Researcher: The surface this binder covers is a patch of helix and loop on PTS sugar transporter subunit IIB from Anaerococcus.

Target sequence: MAEVVLTRIDDRLLHGQVSKKWLNEVKANTIIVADDKIAEDSEKIKILNVATPIGVKSYFLSIADAIDKLKHLEEDIRAILLVENTKSALEIIDKGLNIDKINLGNQRRRIDTKEITQSIYLKDEEIKDLEKIEEKGIKVMILTLPEDKLIKVSDIN

Starting minibinder sequence: GDDEIYDERERLLERRDNRKLLLKLSDKQIHDLQVAYNNVDLEKFIELFRKYRPEVEAEEAARQ

Structure prediction before any mutation:
């Protein structure tokens, strides 16, 4: 079973220097995008795959298939798991993903969102989803880049 | 630069014609795009799309 060294919520999933910086921070060699719609969308997979760092293996799988993939990857595989939003994070956790921490990263501005940082905007419902994740014993870390100031769910006013 | 809100590389990737082209590229051509993307080389990234489109179109025409 592969080691999940980072689970990150990011509405752009795999993008730019954000993914590369996190991969270097946690010493990952593999990226798994867990998203039911992406898994069936070959055009979107091609687009996302362009951002895969050189020398890194990326997978684009349904939420269920991502969990199964982790079970069958070699023990020395260090994986970043990417999900689009808080709902997907809750779903993969409920399907048996065993983690002690999760990173809430990029979430674009949308109607009824509160600015947490320049790159992180959350609805009240999404904040409640993060509280549910914490109730399961999982530490939520709100930050875009590894060097950014960590914000806790409790720090949101 | 590395404008995280309005990344021009992401805009190019979201264009409908470029998305369809990506589906037809070889693994080597995808790798070239990955290198340009990871190096933040927008000029090269744009150049690769311009280079590969006529190559793919010529290959498709030759199969008819």
């Amino acid at each position: 079973m592969a080691e999940v060294v980072l689970t990150r919520i990011d509405d752009r999933l795999l993008h730019g220097q954000v993914s590369k910086k996190w991969l270097n921070e946690v010493k990952a060699n593999t990226i798994i995008v867990a998203d039911d719609k992406i898994a069936e969308d070959s055009e979107k997979i091609k687009i996302l795959n362009v951002a895969t760092p050189i020398g890194v293996k990326s997978y684009f799988l349904s939420i269920a298939d991502a969990i199964d993939k982790l079970k069958h990857l070699e023990e020395d595989i260090r994986a970043i798991l990417l999900v689009e939003n808080t709902k997907s994070a809750l779903e993969i956790i409920d399907k048996g993903l065993n983690i002690d921490k999760i990173n809430l990263g990029n979430q674009r501005r949308r109607i009824d969102t509160k600015e947490i940082t320049q790159s992180i905007y959350l609805k009240d419902e999404e904040i409640k989803d993060l509280e549910k994740i914490e109730e399961k014993g999982i530490k939520v870390m709100i930050l875009t880049l590894p060097e950014d100031k960590l914000i806790k769910v409790s720090d949101i006013n | 630069g590395d404008d995280e809100i309005y990344d021009e590389r992401e805009r190019l990737l979201e264009r409908r014609d470029n998305r369809k082209l990506l589906l037809k590229l070889s693994d080597k051509q995808i790798h070239d795009l990955q290198v340009a993307y990871n190096n933040v080389d927008l000029e090269k990234f744009i150049e690769l799309f311009r280079k590969y489109r006529p190559e793919v179109e010529a290959e498709e025409a030759a199969r008819q």

How do they fit together?

Modeller: Every structure and outcome here is computed, and none is measured. The target offers a helical stretch with nonpolar Ile47 and Val50 near charged Glu43, Lys44 and Lys46. Loops supply Arg12, Gly16, Thr52 and Ile54. The binder meets this surface with four helices. Each variant is compared with its parent, the best design so far.

Researcher: Does binding rise after His31Tyr + Phe49Leu + Arg50Glu?

Modeller: Yes, it is predicted to rise, and this variant becomes the parent. In the binder's third helix, Tyr31 rests against target Ile54 as histidine did, perhaps offering a broader nonpolar face. Positions 49 and 50, in the fourth helix, make no lasting target contact before or after. Binder Glu14 also gains a salt bridge to target Lys44. No single mutation can take the credit.

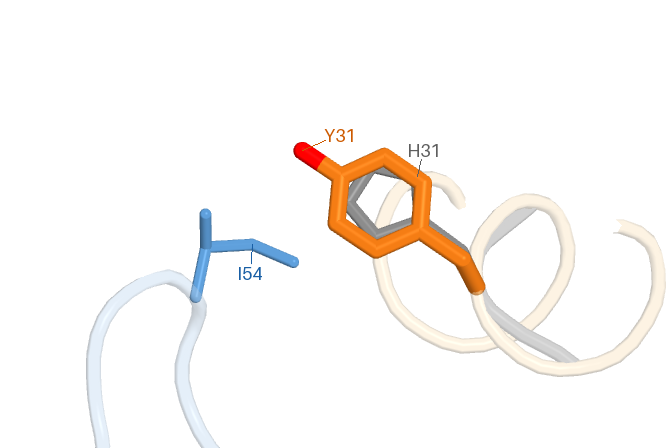
His31Tyr beside target Ile54, with the old side chain gray, the new one orange and target residues blue. The close-ups each come from a single predicted structure, whose polar contacts are dashed; only those that persist from model to model count as bonds in the text.

Researcher: What does Asp7Glu do to affinity?

Modeller: It lowers predicted affinity. Asp7, in the binder's first helix, only grazes target Arg12, and the longer glutamate reaches it to form a salt bridge. However, binder Leu13 loses contact with target Val50, which may cost more than the charge pair returns.

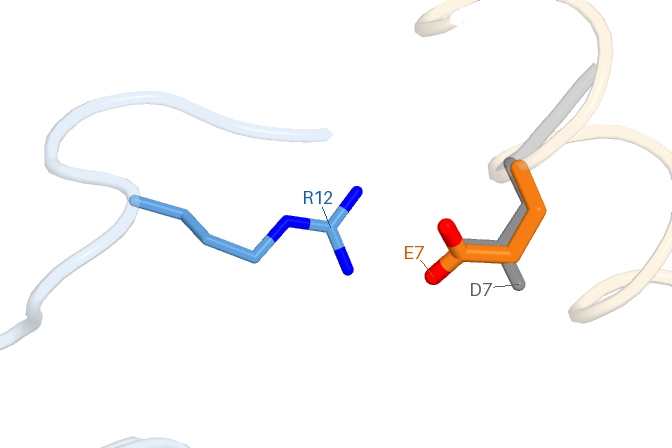
Asp7Glu with target Arg12.

Researcher: How does Val35Ala alter recognition?

Modeller: Modelled recognition worsens greatly. Valine in the third helix sits against target Ile54, which alanine scarcely reaches. Binder Asn38 gains contact with target Pro53, but that apparently cannot replace the nonpolar cover on Ile54.

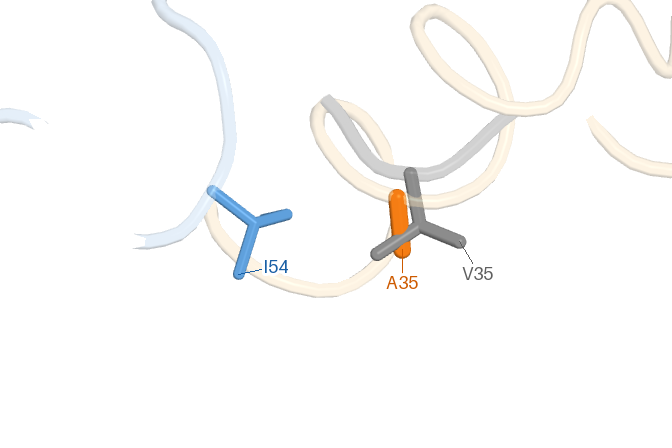
Val35Ala with target Ile54.

Researcher: Where does Leu25Phe rank against the parent?

Modeller: Far below it in predicted binding. This loop leucine has no stable target contact, and phenylalanine just brushes target Lys46. Binder Ile30 and Leu33 gain target Val50, but Leu22 loses target Lys46 and Ile47, and Gln34 switches its hydrogen bond from the backbone of target Asn49 to that of Thr52. The bulky ring may disturb how the neighbouring helices sit.

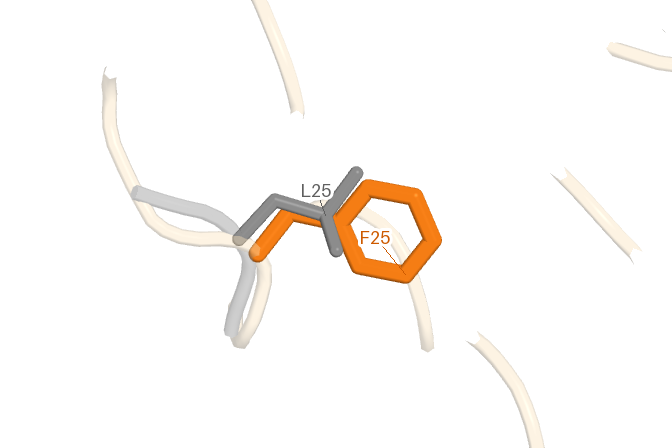
Leu25Phe, with no target residue near enough to be drawn.

Researcher: Is Gln34Thr predicted to bind more strongly?

Modeller: No, it appears to bind much more weakly. Gln34, in the third helix, lies against target Val50 and hydrogen-bonds to the backbone of target Asn49. Threonine touches target Val50 and Ile54 but loses the bond, probably because it is too short. Binder Val35 also gives up Ile54, while Asn38 gains it and target Pro53.

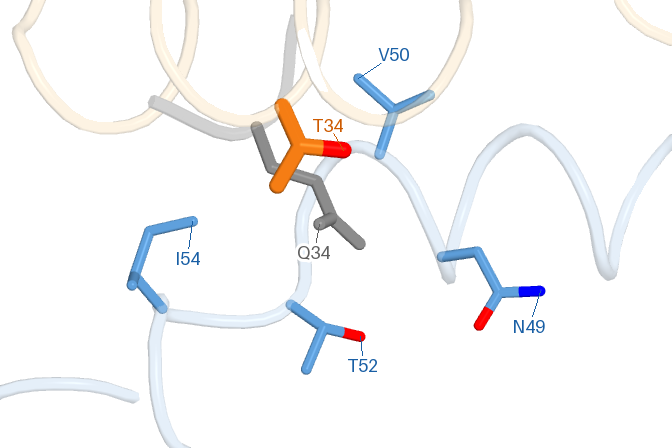
Gln34Thr with target Asn49, Val50, Thr52 and Ile54.

Researcher: Does binding rise after Arg11Ala + Leu23Asp + Leu42Lys?

Modeller: No, predicted binding falls steeply. Binder positions 11 and 42 have no persistent target contact either way. Leu23, in the second helix, leans on target Ser42 and Glu43. Aspartate hydrogen-bonds to Ser42 but puts a negative charge beside Glu43. Binder Ile30 and Leu33 gain contacts, while Leu22 loses target Lys46 and Gln34 loses its bond to target Asn49. Repulsion is a plausible cause, though the other mutations may contribute.

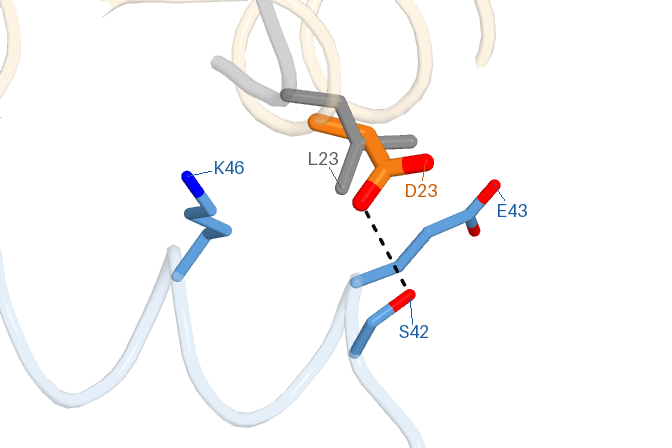
Leu23Asp with target Ser42, Glu43 and Lys46.

Researcher: What does Tyr6Ala + Arg19Asn + Tyr37Gln do to affinity?

Modeller: It sharply lowers predicted affinity, and no reliable binding arrangement emerges. In the parent, Tyr6 covers target Gly16 and Gln17 and hydrogen-bonds to the Gln17 backbone. Arg19 pairs with target Glu43 and lies along Ile47. Tyr37 bonds to the target's Gly16 backbone and contacts Gly16, Val50 and Ala51. Both rings and the positive charge go together, so their effects cannot be separated.

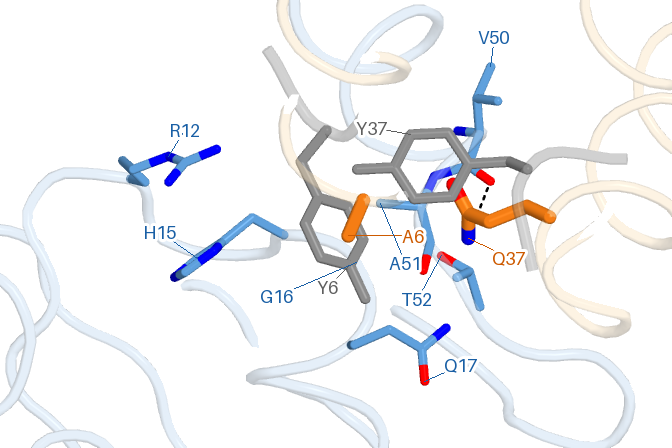
Tyr37Gln and Tyr6Ala with target Arg12, His15, Gly16, Gln17, Val50, Ala51 and Thr52.

Researcher: How does Tyr31Leu alter recognition?

Modeller: Predicted recognition worsens. The binder's tyrosine lies against target Ile54, whereas leucine makes only glancing contact. Being hydrophobic seems insufficient here, and the ring's reach or shape probably matters.

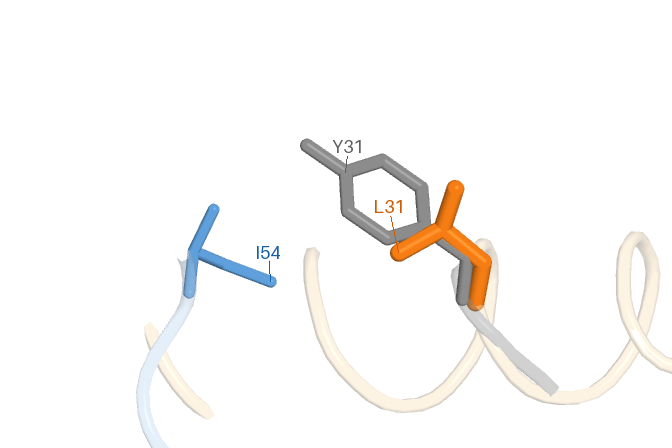
Tyr31Leu with target Ile54.

Researcher: Where does Glu10Asp rank?

Modeller: Below the parent in computed binding. Either acid in the first helix forms a salt bridge with target Arg12. With aspartate, though, binder Leu13 loses target Ile47, Arg19 loses target Glu43 and Leu22 loses target Lys46, while Asn38 gains target Pro53. Keeping the bridge with a shorter side chain may pull the binder out of position.

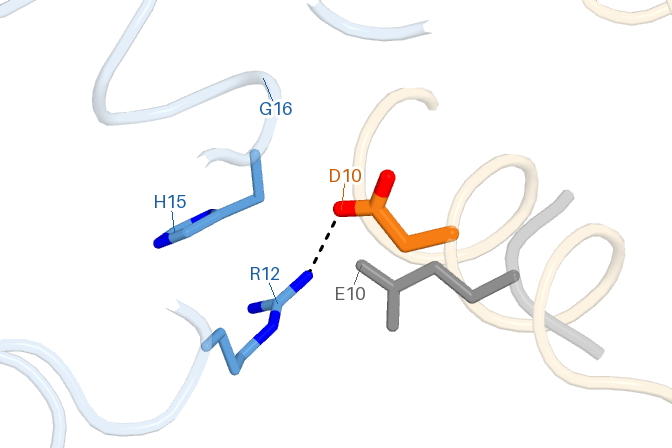
Glu10Asp with target Arg12, His15 and Gly16.

Researcher: Is Tyr37Leu predicted to bind more strongly?

Modeller: No, it appears far weaker. Leucine in the third helix keeps target Val50 but loses Ala51 and Gly16, including the backbone hydrogen bond. The binder shifts: Glu10 now bonds to Gly16, and Leu23 and Leu25 find new contacts, but Tyr6 leaves target Gly16 and Gln17, and Leu13 leaves target Ile47. Tyrosine's ring and hydroxyl seem to fix the binder's placement.

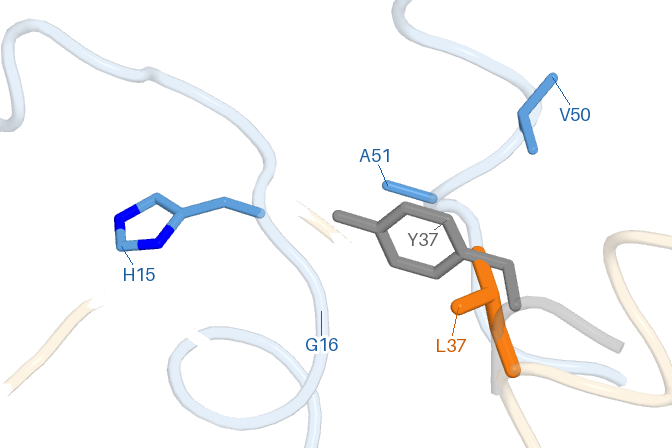
Tyr37Leu with target His15, Gly16, Val50 and Ala51.

Researcher: Does binding rise after Asp2Tyr + Arg19Glu + Tyr37Thr?

Modeller: No, it is expected to fall heavily, and the binder's placement becomes uncertain. Asp2 has no regular target contact in the parent. Glutamate at 19 replaces the partner of target Glu43 with a like charge, and threonine removes the ring that reaches target Gly16. Either could hurt, but this variant isolates neither.

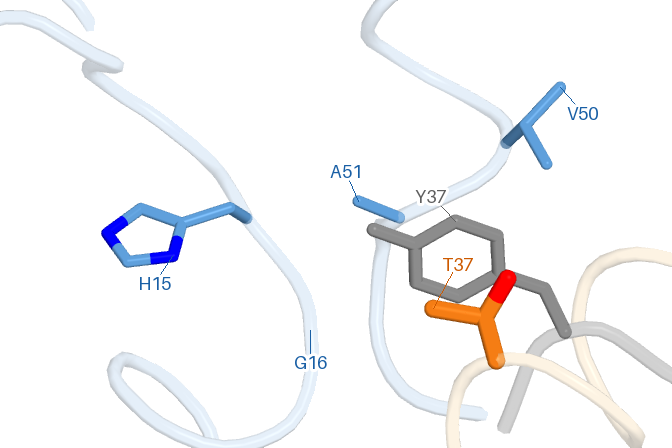
Tyr37Thr with target His15, Gly16, Val50 and Ala51.

Researcher: What does Leu22Met do to affinity?

Modeller: It lowers modelled affinity greatly. Both side chains, in the second helix, contact target Lys46 and Ile47, so the contacts do not explain the loss. Branched leucine may fit more snugly than flexible methionine.

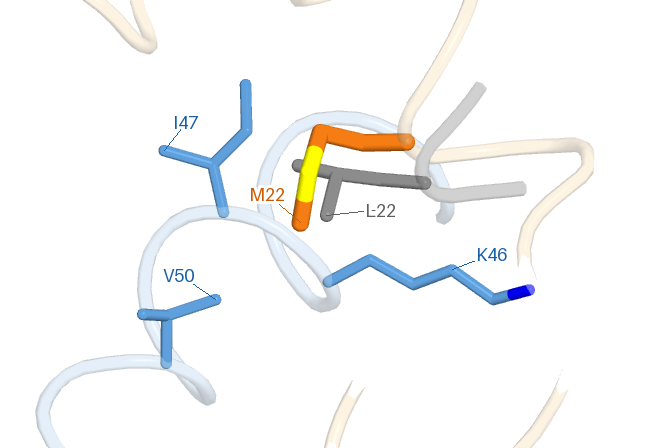
Leu22Met with target Lys46, Ile47 and Val50.

Researcher: How does Arg9Met alter recognition?

Modeller: Predicted recognition improves greatly, and this variant becomes the parent. Neither residue at this first-helix position holds a contact with the target, so the interface offers no direct explanation. Methionine might settle the binder's own packing, or removing a positive charge might ease the approach to target Arg12, but both ideas are conjecture.

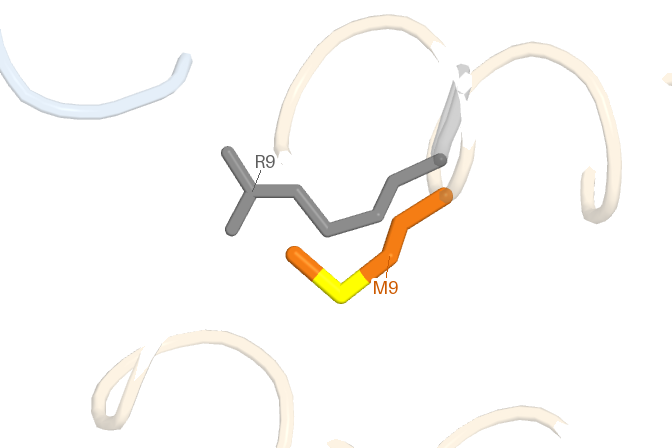
Arg9Met, with no target residue close enough to show.

Researcher: Where does Glu10Gln + Leu13Gln + Asn38Leu rank?

Modeller: Far below the parent in predicted binding, with no dependable model of the complex. The mutations remove the charge that pairs with target Arg12, make the side chain over target Ile47 and Val50 polar, and remove the amide that bonds to the backbone of target Thr52. Each is a chemical mismatch, but their shares of the loss are unknown.

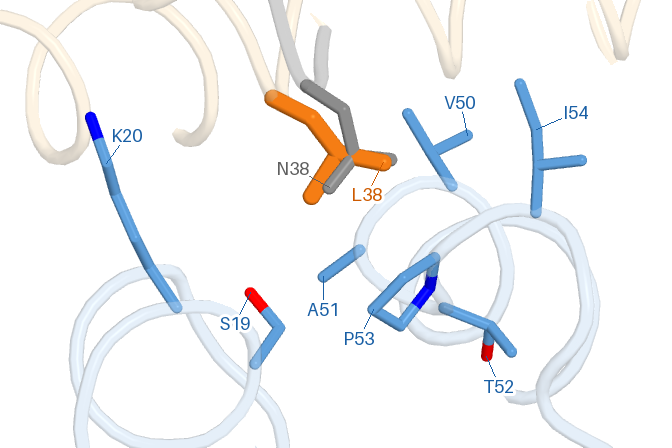
Asn38Leu with target Ser19, Lys20, Val50, Ala51, Thr52, Pro53 and Ile54.

Researcher: Is Tyr37Thr alone predicted to bind more strongly?

Modeller: No, it appears to bind far more weakly. Threonine loses the hydrogen bond and packing at target Gly16 and only skims Val50 and Ala51. Binder Asn38 also loses its bond to target Thr52. Together with the leucine variant, this suggests that neither a hydroxyl nor nonpolar bulk suffices without tyrosine's length.

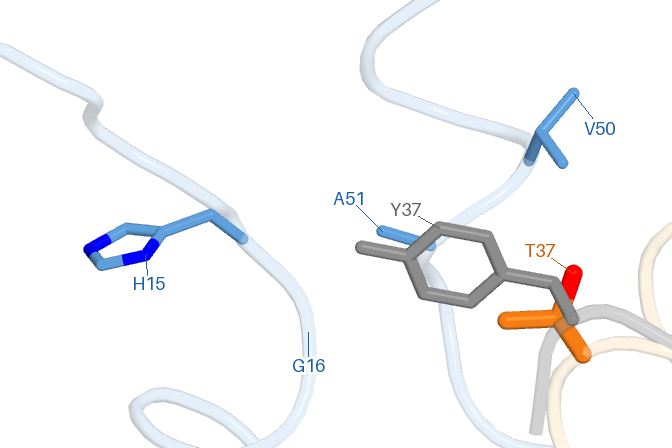
Tyr37Thr with target His15, Gly16, Val50 and Ala51.

Researcher: Does binding rise after Tyr6Thr?

Modeller: No, it is predicted to fall. The first-helix tyrosine covers target Gly16 and Gln17, while threonine hardly reaches Gly16. Binder Val40 gains target Lys20, apparently too little to compensate. Glycine has no side chain, leaving exposed backbone that a flat ring can cover well.

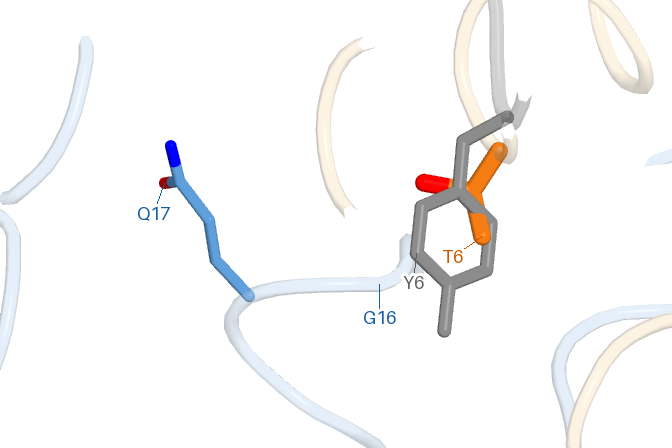
Tyr6Thr with target Gly16 and Gln17.

Researcher: What does Leu23Tyr do to affinity?

Modeller: It lowers computed affinity. The binder's leucine fits against target Ser42 and Glu43, but tyrosine only brushes Ser42 and Lys46, and neighbouring Leu22 loses target Lys46. The larger ring seems a poorer shape for this spot.

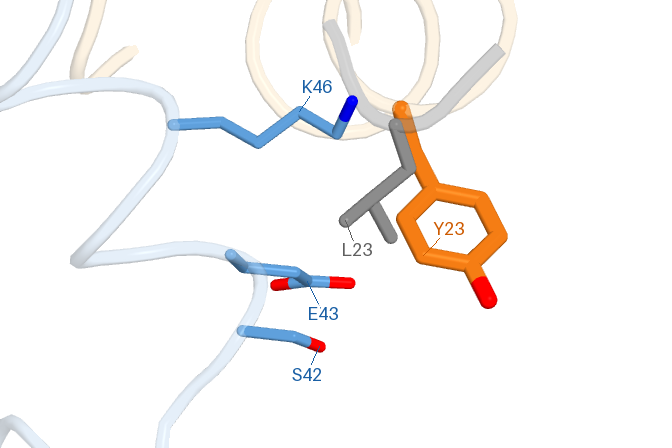
Leu23Tyr with target Ser42, Glu43 and Lys46.

Researcher: Which design is best overall?

Modeller: The one carrying Arg9Met + His31Tyr + Phe49Leu + Arg50Glu. Its predicted binding is far better than the starting design's, and its interface is modelled with confidence.

Final sequence: GDDEIYDEMERLLERRDNRKLLLKLSDKQIYDLQVAYNNVDLEKFIELLEKYRPEVEAEEAARQ

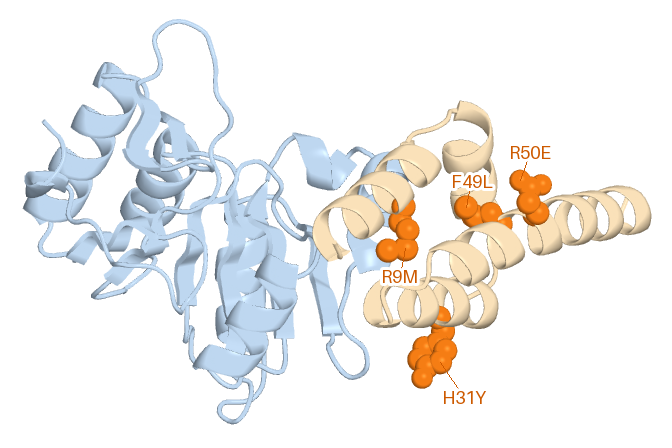
The final complex, with the target pale blue, the binder pale orange and side chains that differ from the start as orange spheres.

Researcher: What does this target want from a binder?

Modeller: The predictions favor close nonpolar cover of target Ile47, Val50 and Ile54. Binder Leu13, Leu22 and Phe45 serve the first two, Tyr31 and Val35 serve Ile54, and Leu23 fits beside target Ser42 and Glu43.

They also favor tyrosines at binder positions 6 and 37 over target Gly16, and side chains able to hydrogen-bond to the target's backbone: Tyr37 to Gly16, Gln34 to Asn49 and Asn38 to Thr52. In the final model, binder Asp7 and Glu10 pair with target Arg12, Glu14 with Lys44, and Arg19 with Glu43. Away from direct contact, methionine is preferred to arginine at binder position 9. The support for Leu13, Arg19 and Asn38 comes from contacts and combined mutations, and that for Glu14 and Phe45 from contacts alone.

The predictions argue against shortening binder residues 6, 10, 31, 34, 35 or 37, placing aromatic rings at 23 or 25, and probably putting acids near target Glu43. Even similar side chains at 7 and 22 fare worse, and a new salt bridge is no assured gain when nonpolar contact is lost with it.